# Mutating a minibinder against the CS domain of cytosolic prostaglandin E synthase

The target is the CS domain of cytosolic prostaglandin E synthase from Drosophila melanogaster. Its binding site spans several β-strands and adjoining loops, mixing hydrophobic and charged side chains.

Target sequence: LIPPPVSWAQRNDLIYVIIDVECKDIEHKVTEKTFTFKGVNVLDPSKKYEVTLNFLHEVDPEKVTSKNIGRCLEFTIPKKAAGPYWSSLT

Starting binder, 76 residues: QSYFDDEAYRKSRIYRKGNDLYIEFSAPYSDENEDEFMRAALMRAIDYAQRRGKRAQGQYAEPIDPNTMAFVFRLQ

The predicted pose of the binder on its target:
Amino acid sequence: LIPPPVSWAQRNDLIYVIIDVECKDIEHKVTEKTFTFKGVNVLDPSKKYEVTLNFLHEVDPEKVTSKNIGRCLEFTIPKKAAGPYWSSLT
Amino acid sequence: QSYFDDEAYRKSRIYRKGNDLYIEFSAPYSDENEDEFMRAALMRAIDYAQRRGKRAQGQYAEPIDPNTMAFVFRLQ
């Protein structure tokens, strides 16, 4: 019901999206133009997170990976086309 | 995670130019390991930004020389 804290970074061919809170009951989906995330705060289960990010440009959802690094969840999302840096995430 | 304990992470330089945060790694790197350096830079930038009530928004990576890459973040 509330947006999670989100940070991000990019390379010429990749987007990194970080959910900067430890979550359980995680659901996520990436399409060519969107990233959807749901999760529950591990330390306070009354905090339920949901966010949809509408990407500025297209990504490749078939090659998305994720990594739980403890305090946060990292998504690696390839850009559909490598090229100039995005001026913003959304 | 190994990124936070890596020697490269411990050797990175961090400094500001206005609202931009620069994190430089001085280590041999390639396209194969640039991903590891970017992740380390991002985590350090998030830590830096959170101490100031902000989020890190990565803008670009810039090779300074063959053994140095700078990662640039906007703090927002």
């Amino acid at each position: 019901l509330i947006p999670p804290p989100v940070s991000w970074a990019q390379r010429n061919d990749l987007i990194y999206v970080i959910i900067d809170v430890e979550c359980k009951d995680i659901e996520h989906k990436v399409t060519e133009k969107t990233f959807t995330f749901k999760g529950v705060n591990v330390l306070d289960p009354s905090k339920k997170y949901e966010v949809t990010l509408n990407f500025l440009h297209e990504v490749d959802p078939e090659k998305v990976t994720s990594k739980n690094i403890g305090r946060c969840l990292e998504f690696t999302i390839p850009k559909k086309a490598a090229g100039p840096y995005w001026s913003s995430l959304t | 995670q190994s990124y936070f304990d890596d020697e490269a992470y411990r050797k990175s330089r961090i400094y500001r130019k206005g609202n931009d945060l620069y994190i430089e790694f001085s280590a041999p790197y390639s396209d194969e390991n640039e991903d590891e350096f970017m992740r380390a830079a991002l985590m350090r930038a998030i830590d830096y930004a959170q101490r100031r009530g902000k989020r890190a928004q990565g803008q670009y990576a810039e090779p300074i020389d063959p053994n140095t890459m700078a990662f640039v973040f906007r703090l927002q």

All structures and binding outcomes here are computed predictions, untested by experiment.

Initially, the binder's second helix lays Met38, Leu42, Met43 and Ile46 across a patch around target Tyr16 and Ile18, with flanking salt bridges to target Arg11, Arg71 and Glu74. The following binder loop forms backbone hydrogen bonds with target Trp8. Each variant is built on, and compared with, the best design so far, called the current lead. Mutations are always in the binder.

1. Methionine 43, which rests against target Ile18 and Cys72, is mutated to leucine. The mutation appears inconsequential for predicted binding and is not kept. The variant cannot be placed reliably on the target, so how leucine fits is unknown.

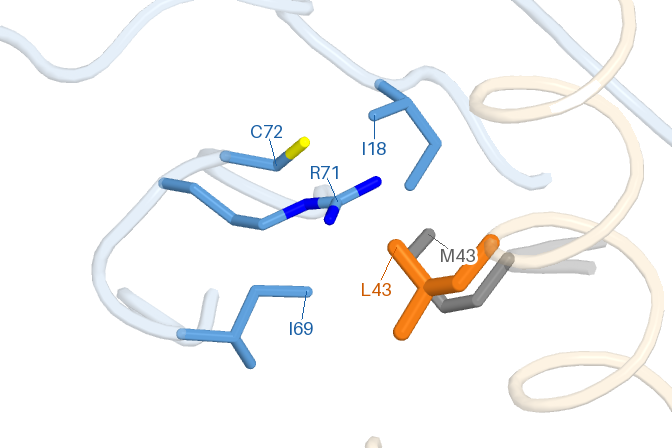
Methionine 43 to leucine near target Ile18, Ile69 and Cys72, with the old side chain gray, the new one orange and target residues blue. Dashes in these pictures mark polar contacts in a single prediction; the text goes by what most predictions agree on, which may be fewer bonds.

2. Glutamine 1, which has no stable target contact, becomes phenylalanine. When this mutation enters the current lead, predicted binding is essentially unchanged, and the lead stands. The ring finds no lasting partner either, which may explain the indifference, although binder Phe4 now meets target Arg71.

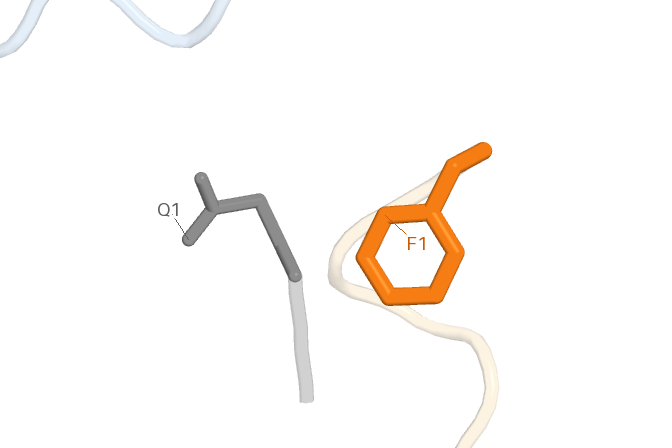
Glutamine 1 to phenylalanine, with the old binder overlaid on the new pose and no target residue near enough to draw.

3. This variant combines glutamine 1 to leucine, aspartate 47 to tyrosine and arginine 55 to lysine. Gln1 has no steady partner, Asp47 pairs with target Arg71, and Arg55 touches target Pro5. The set leaves predicted binding where it was and is dropped. Tyrosine cannot keep the salt bridge, but the modelled complex is too uncertain to show whether anything compensates.

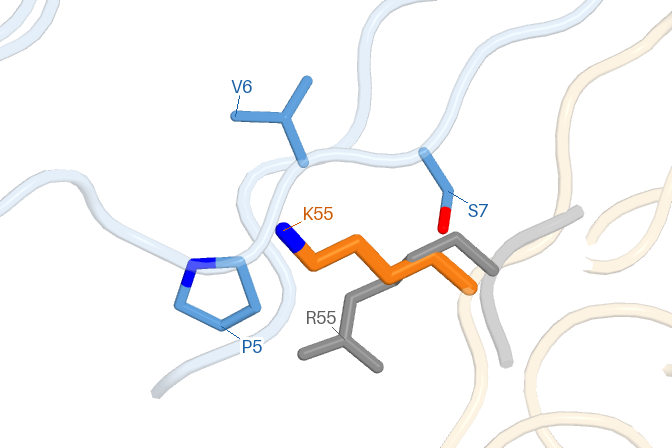
Arginine 55 to lysine beside target Pro5, Val6 and Ser7.

4. Glutamine 57, a loop residue that lies against target Trp8 and hydrogen-bonds to it, becomes glutamate. The mutation appears neutral for predicted binding and is not adopted. Glu57 keeps the packing without the hydrogen bond, suggesting that this bond contributes little.

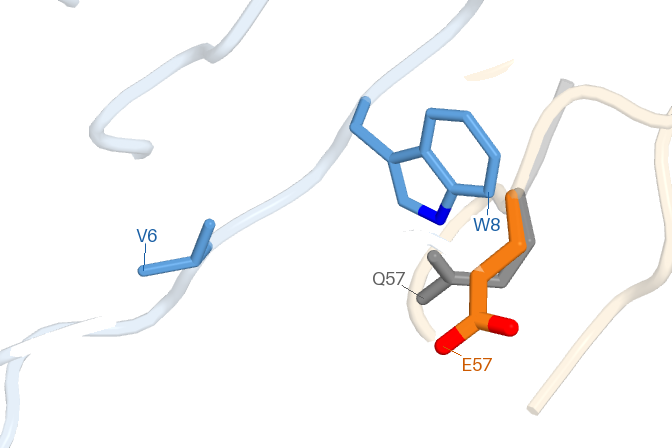
Glutamine 57 to glutamate beside target Val6 and Trp8.

5. Glutamine 50, which hydrogen-bonds from the helix to target Asp20, becomes arginine. When it is introduced, predicted binding improves, and the variant becomes the current lead. Arg50 forms a salt bridge with Asp20. That attraction probably outweighs the cost of approaching the positive charge of target Arg71.

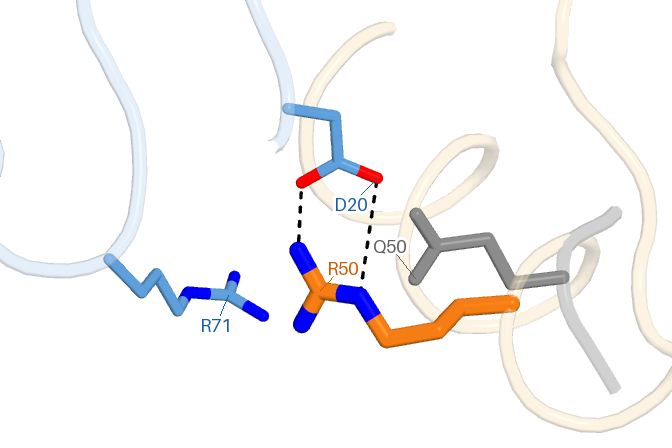
Glutamine 50 to arginine beside target Asp20 and Arg71.

6. Aspartate 35 to glutamine is paired with methionine 43 to tryptophan. Asp35 forms a salt bridge with target Arg11 and a hydrogen bond with target Tyr16, while Met43 now touches target Ile69. The pair shifts predicted binding slightly for the worse and is discarded. Trp43 spreads over target Ile18, Ile69, Cys72 and Glu74, but binder positions 34 and 35 both lose their salt bridges to Arg11. The broader packing may not quite repay that loss.

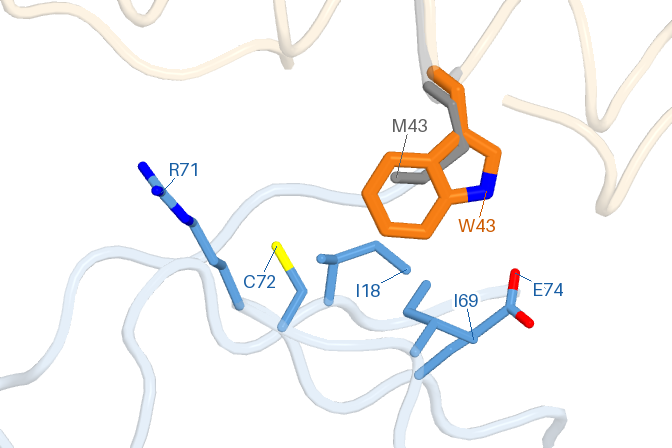
Methionine 43 to tryptophan among target Ile18, Ile69, Cys72 and Glu74.

7. Three helix mutations come together: glutamate 34 to glutamine, arginine 39 to serine and arginine 50 to lysine. The old residues form salt bridges with target Arg11, Glu74 and Asp20, respectively. The combination appears detrimental to predicted binding and is not kept. Lys50 preserves its bridge, whereas Gln34 only leans on Arg11 and Ser39 hydrogen-bonds to target Lys67 and Glu74. Reduced charge pairing is a plausible cause, though no single mutation can be blamed.

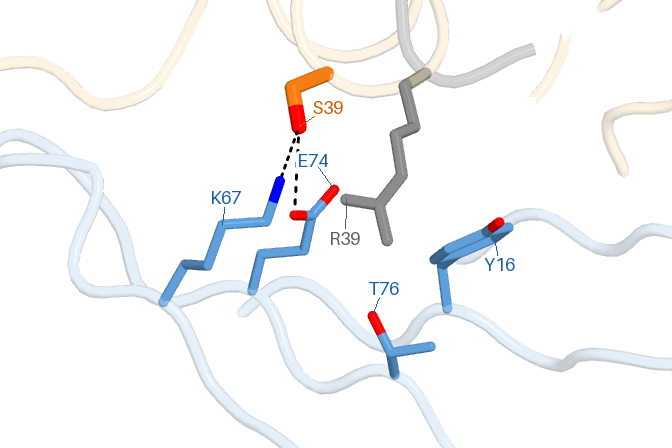
Arginine 39 to serine near target Tyr16, Lys67, Glu74 and Thr76.

8. Aspartate 35, the partner of target Arg11 and Tyr16, becomes tyrosine, as does glycine 58, whose backbone bonds to that of target Trp8. When both are introduced, predicted binding is essentially unchanged, and the lead stands. Tyr35 only grazes the target, Tyr58 rests on target Ala9, and binder Tyr3 reaches the backbone of target Lys67 and Asn68. These new contacts may offset the lost ones.

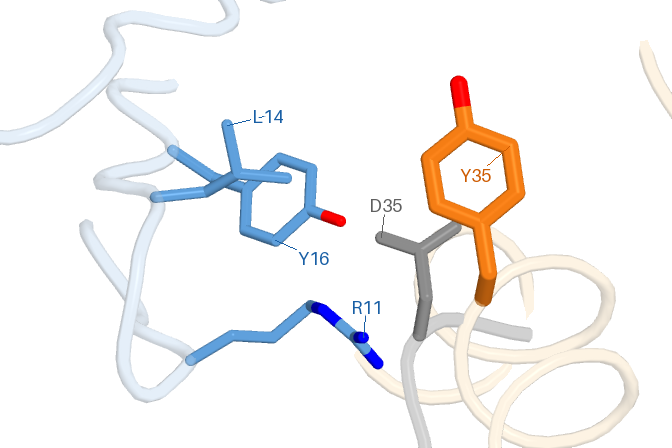
Aspartate 35 to tyrosine near target Arg11, Leu14 and Tyr16.

9. Aspartate 35 to tryptophan accompanies methionine 43 to valine, replacing partners of target Arg11 and Ile69, respectively. Placed in the current lead, the pair shifts predicted binding unfavorably and is rejected. No dependable bound arrangement emerges, so contacts cannot explain the result.

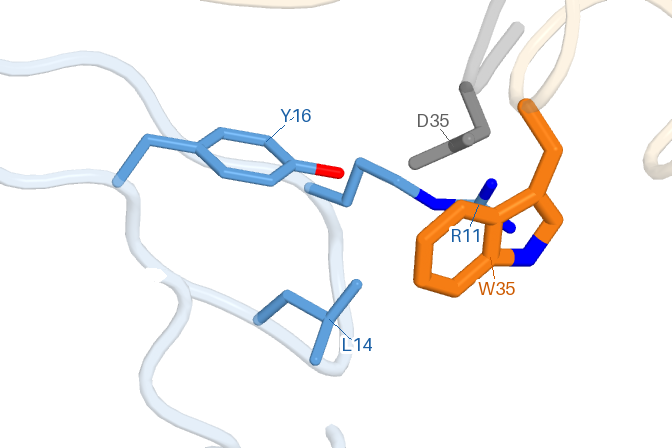
Aspartate 35 to tryptophan near target Arg11, Leu14 and Tyr16.

10. The mutations are leucine 42 to isoleucine, alanine 56 to methionine and tyrosine 60 to methionine. Leu42 touches target Trp8, Ala9 and Ile18, the Ala56 backbone bonds to target Ser7 and Trp8, and Tyr60 lies against target Tyr85. Together they appear inconsequential for predicted binding and are not retained. Ile42 still covers Ile18, Met56 keeps the backbone bonds, and Met60 still reaches Tyr85. Each replacement seems able to do its predecessor's job.

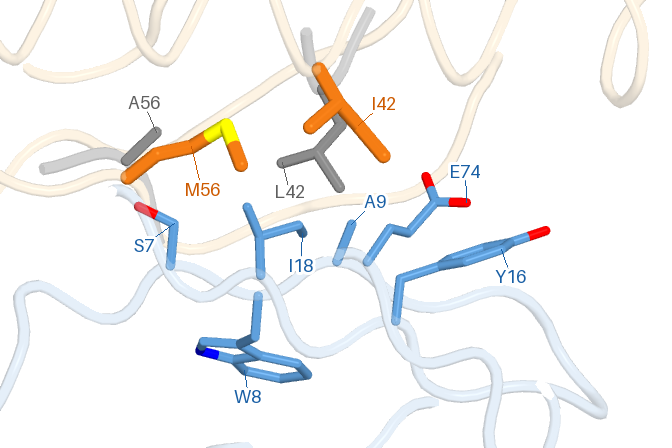
Leucine 42 to isoleucine and alanine 56 to methionine near target Ser7, Trp8, Ala9, Tyr16 and Ile18.

11. This variant carries aspartate 35 to tyrosine, glutamine 57 to tyrosine and alanine 61 to leucine. Asp35 engages target Arg11 and Tyr16, Gln57 touches target Trp8, and Ala61 touches target Tyr85. When the three are introduced, predicted binding weakens, and the lead is unchanged. The binder's placement is uncertain. Since Tyr35 is tolerated in variant 8, added bulk at 57 or 61 may be responsible.

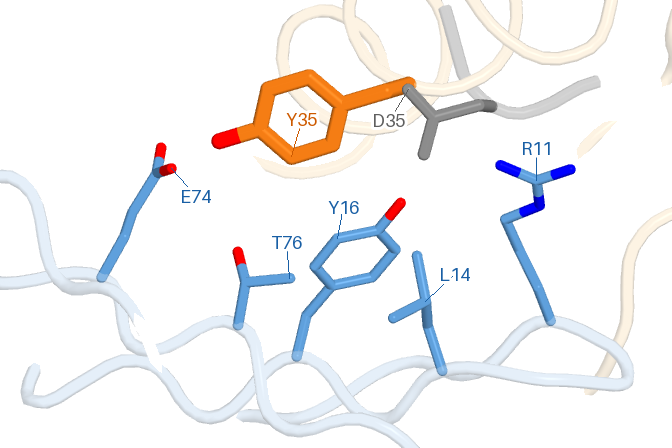
Aspartate 35 to tyrosine with target Arg11, Leu14, Tyr16, Glu74 and Thr76.

12. Aspartate 47 to tryptophan is combined with alanine 56 to tyrosine. Asp47 pairs with target Arg71, and the Ala56 backbone bonds to target Ser7 and Trp8. The pair causes a large unfavorable shift in predicted binding and is discarded. There is no trustworthy model of the complex. Other substitutions at each position pass without penalty in variants 3 and 10, so these particular rings, or their combination, may be hard to accommodate.

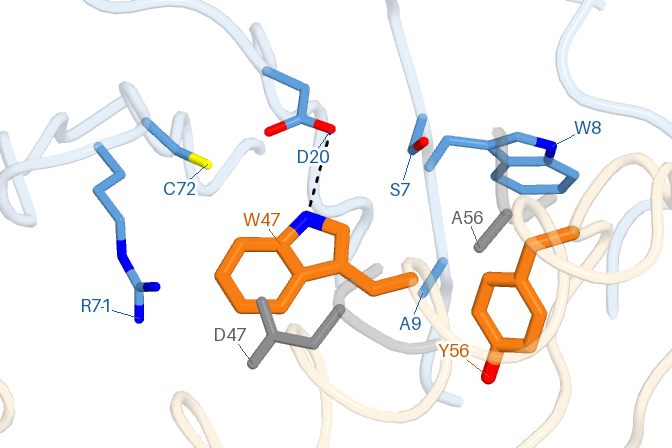
Alanine 56 to tyrosine and aspartate 47 to tryptophan near target Ser7, Trp8, Asp20 and Arg71.

13. Arginine 50 to tyrosine comes with alanine 56 to asparagine, altering the partner of target Asp20 and the loop residue bonded to target Ser7 and Trp8. The mutations appear detrimental to predicted binding and are dropped. The new contacts cannot be established, but tyrosine lacks the charge for a salt bridge to Asp20, which may contribute.

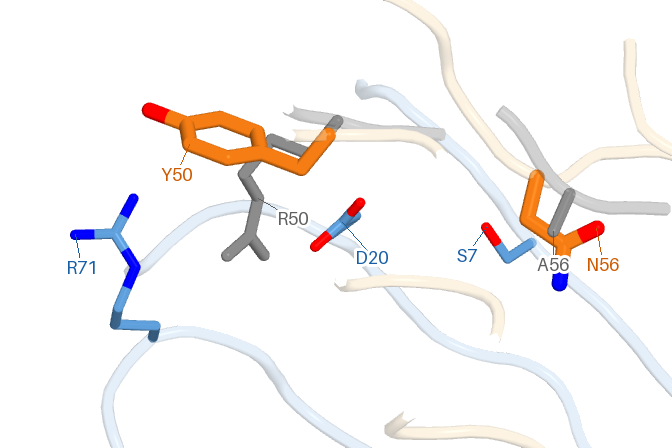
Alanine 56 to asparagine and arginine 50 to tyrosine near target Ser7, Asp20 and Arg71.

14. Glutamine 59 to alanine is paired with aspartate 65 to serine. Gln59, in the loop, only brushes target Gln10, and Asp65, in the following strand, has no stable target contact. When both are introduced, predicted binding improves slightly, giving a new current lead. Ala59 settles against target Ala9 and forms a backbone hydrogen bond with Gln10, while Ser65 remains unengaged. A closer fit of the loop is plausible, although neither mutation is tested alone.

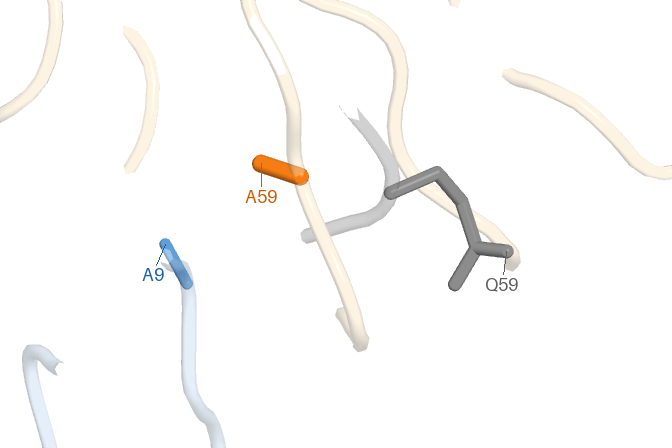
Glutamine 59 to alanine beside target Ala9, with the old binder overlaid on the new pose.

15. Arginine 50 to tyrosine is joined by alanine 59 to serine. Arg50 pairs with target Asp20, and Ala59 contacts target Ala9 and Gln10. Placed in the current lead, the mutations shift predicted binding unfavorably and are not kept. Ser59 preserves alanine's contacts, but Tyr50 finds no steady partner, and binder Ala56 loses its backbone bonds to the target. Read alongside variants 5 and 13, this suggests that the Asp20 salt bridge matters.

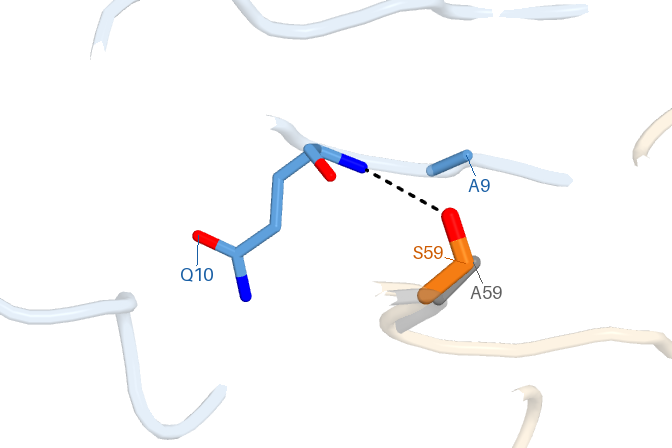
Alanine 59 to serine beside target Ala9 and Gln10.

16. The mutations are glutamate 36 to isoleucine, isoleucine 46 to valine and glutamine 57 to glutamate. Glu36, on the helix, has no lasting target contact, Ile46 touches target Ser7 and Ile18, and Gln57 lies against target Trp8. The set appears strongly beneficial to predicted binding, and the variant becomes the current lead. Ile36 remains unengaged, Val46 retains Ile18, and Glu57 retains Trp8. Elsewhere, binder Tyr3 settles on target Lys67 and Ile69 and hydrogen-bonds to target Glu74, which loses its salt bridge with binder Arg39. The gain may come from this rearrangement, since the mutated residues' own contacts do not explain it. Glu57 alone is neutral in variant 4, and the other two mutations are never isolated.

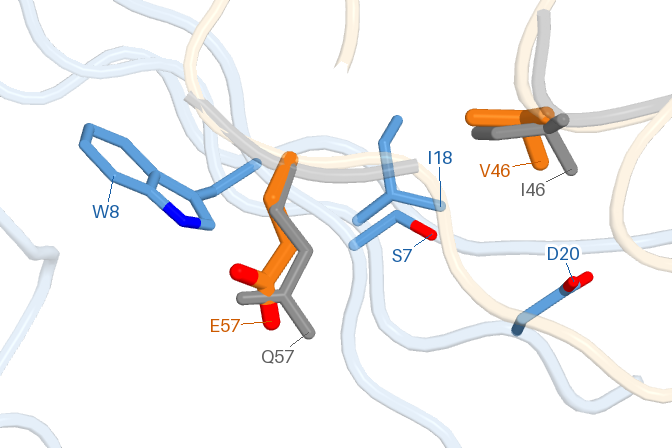
Isoleucine 46 to valine and glutamine 57 to glutamate near target Ser7, Trp8, Ile18 and Asp20.

17. Tyrosine 3 to arginine accompanies alanine 59 to tyrosine. Tyr3 contacts target Lys67, Ile69 and Glu74, and Ala59 touches target Ala9. When the pair is introduced, predicted binding weakens, and the lead stands. Arg3 keeps only Lys67, bringing like charges together, while Tyr59 lies against target Tyr85 instead of Ala9. Repulsion and lost aromatic packing at position 3 are likely costs, though bulk at 59 may also count.

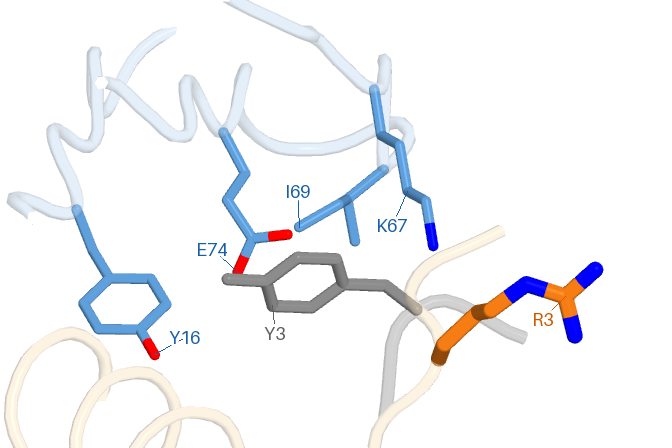
Tyrosine 3 to arginine near target Tyr16, Lys67, Ile69 and Glu74.

The best design overall is variant 16, which has a confidently modelled interface and is predicted to bind far better than the start. It carries glutamate 36 to isoleucine, isoleucine 46 to valine, glutamine 50 to arginine, glutamine 57 to glutamate, glutamine 59 to alanine and aspartate 65 to serine.

Final binder: QSYFDDEAYRKSRIYRKGNDLYIEFSAPYSDENEDIFMRAALMRAVDYARRRGKRAEGAYAEPISPNTMAFVFRLQ

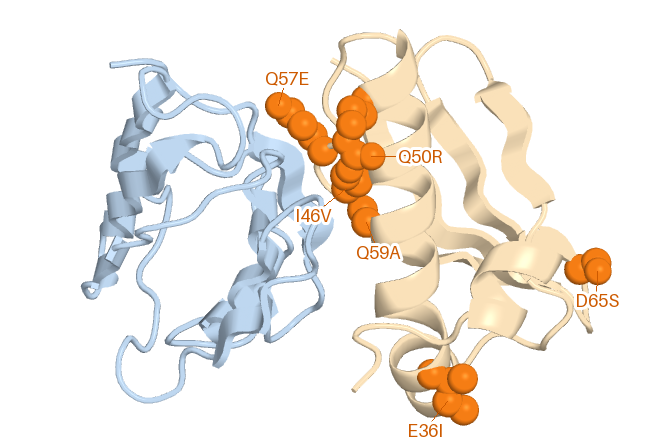
The final complex, with the target pale blue, the binder pale orange and side chains that differ from the start as orange spheres.

For this target, the predictions favor a helix with medium-sized hydrophobic side chains at binder positions 38, 42, 43 and 46, covering target Tyr16, Ile18, Ile69 and Cys72. Complementary charges surround this patch: acids at 34 and 35 for target Arg11, an acid at 47 for target Arg71, and arginine at 50 for target Asp20, the only gain traced to a single mutation. The favored loop offers the backbone of positions 56 and 58 to target Trp8 and a small side chain at 59 to target Ala9. Tyrosine at position 3 extends the interface over target Lys67, Ile69 and Glu74.

The predictions disfavor tyrosine at 50, positive charge at 3, removal of several salt bridges at once, and large rings at 47 and 56 together. These cautions are inferred from variants with several mutations, so the cost of each single change remains uncertain.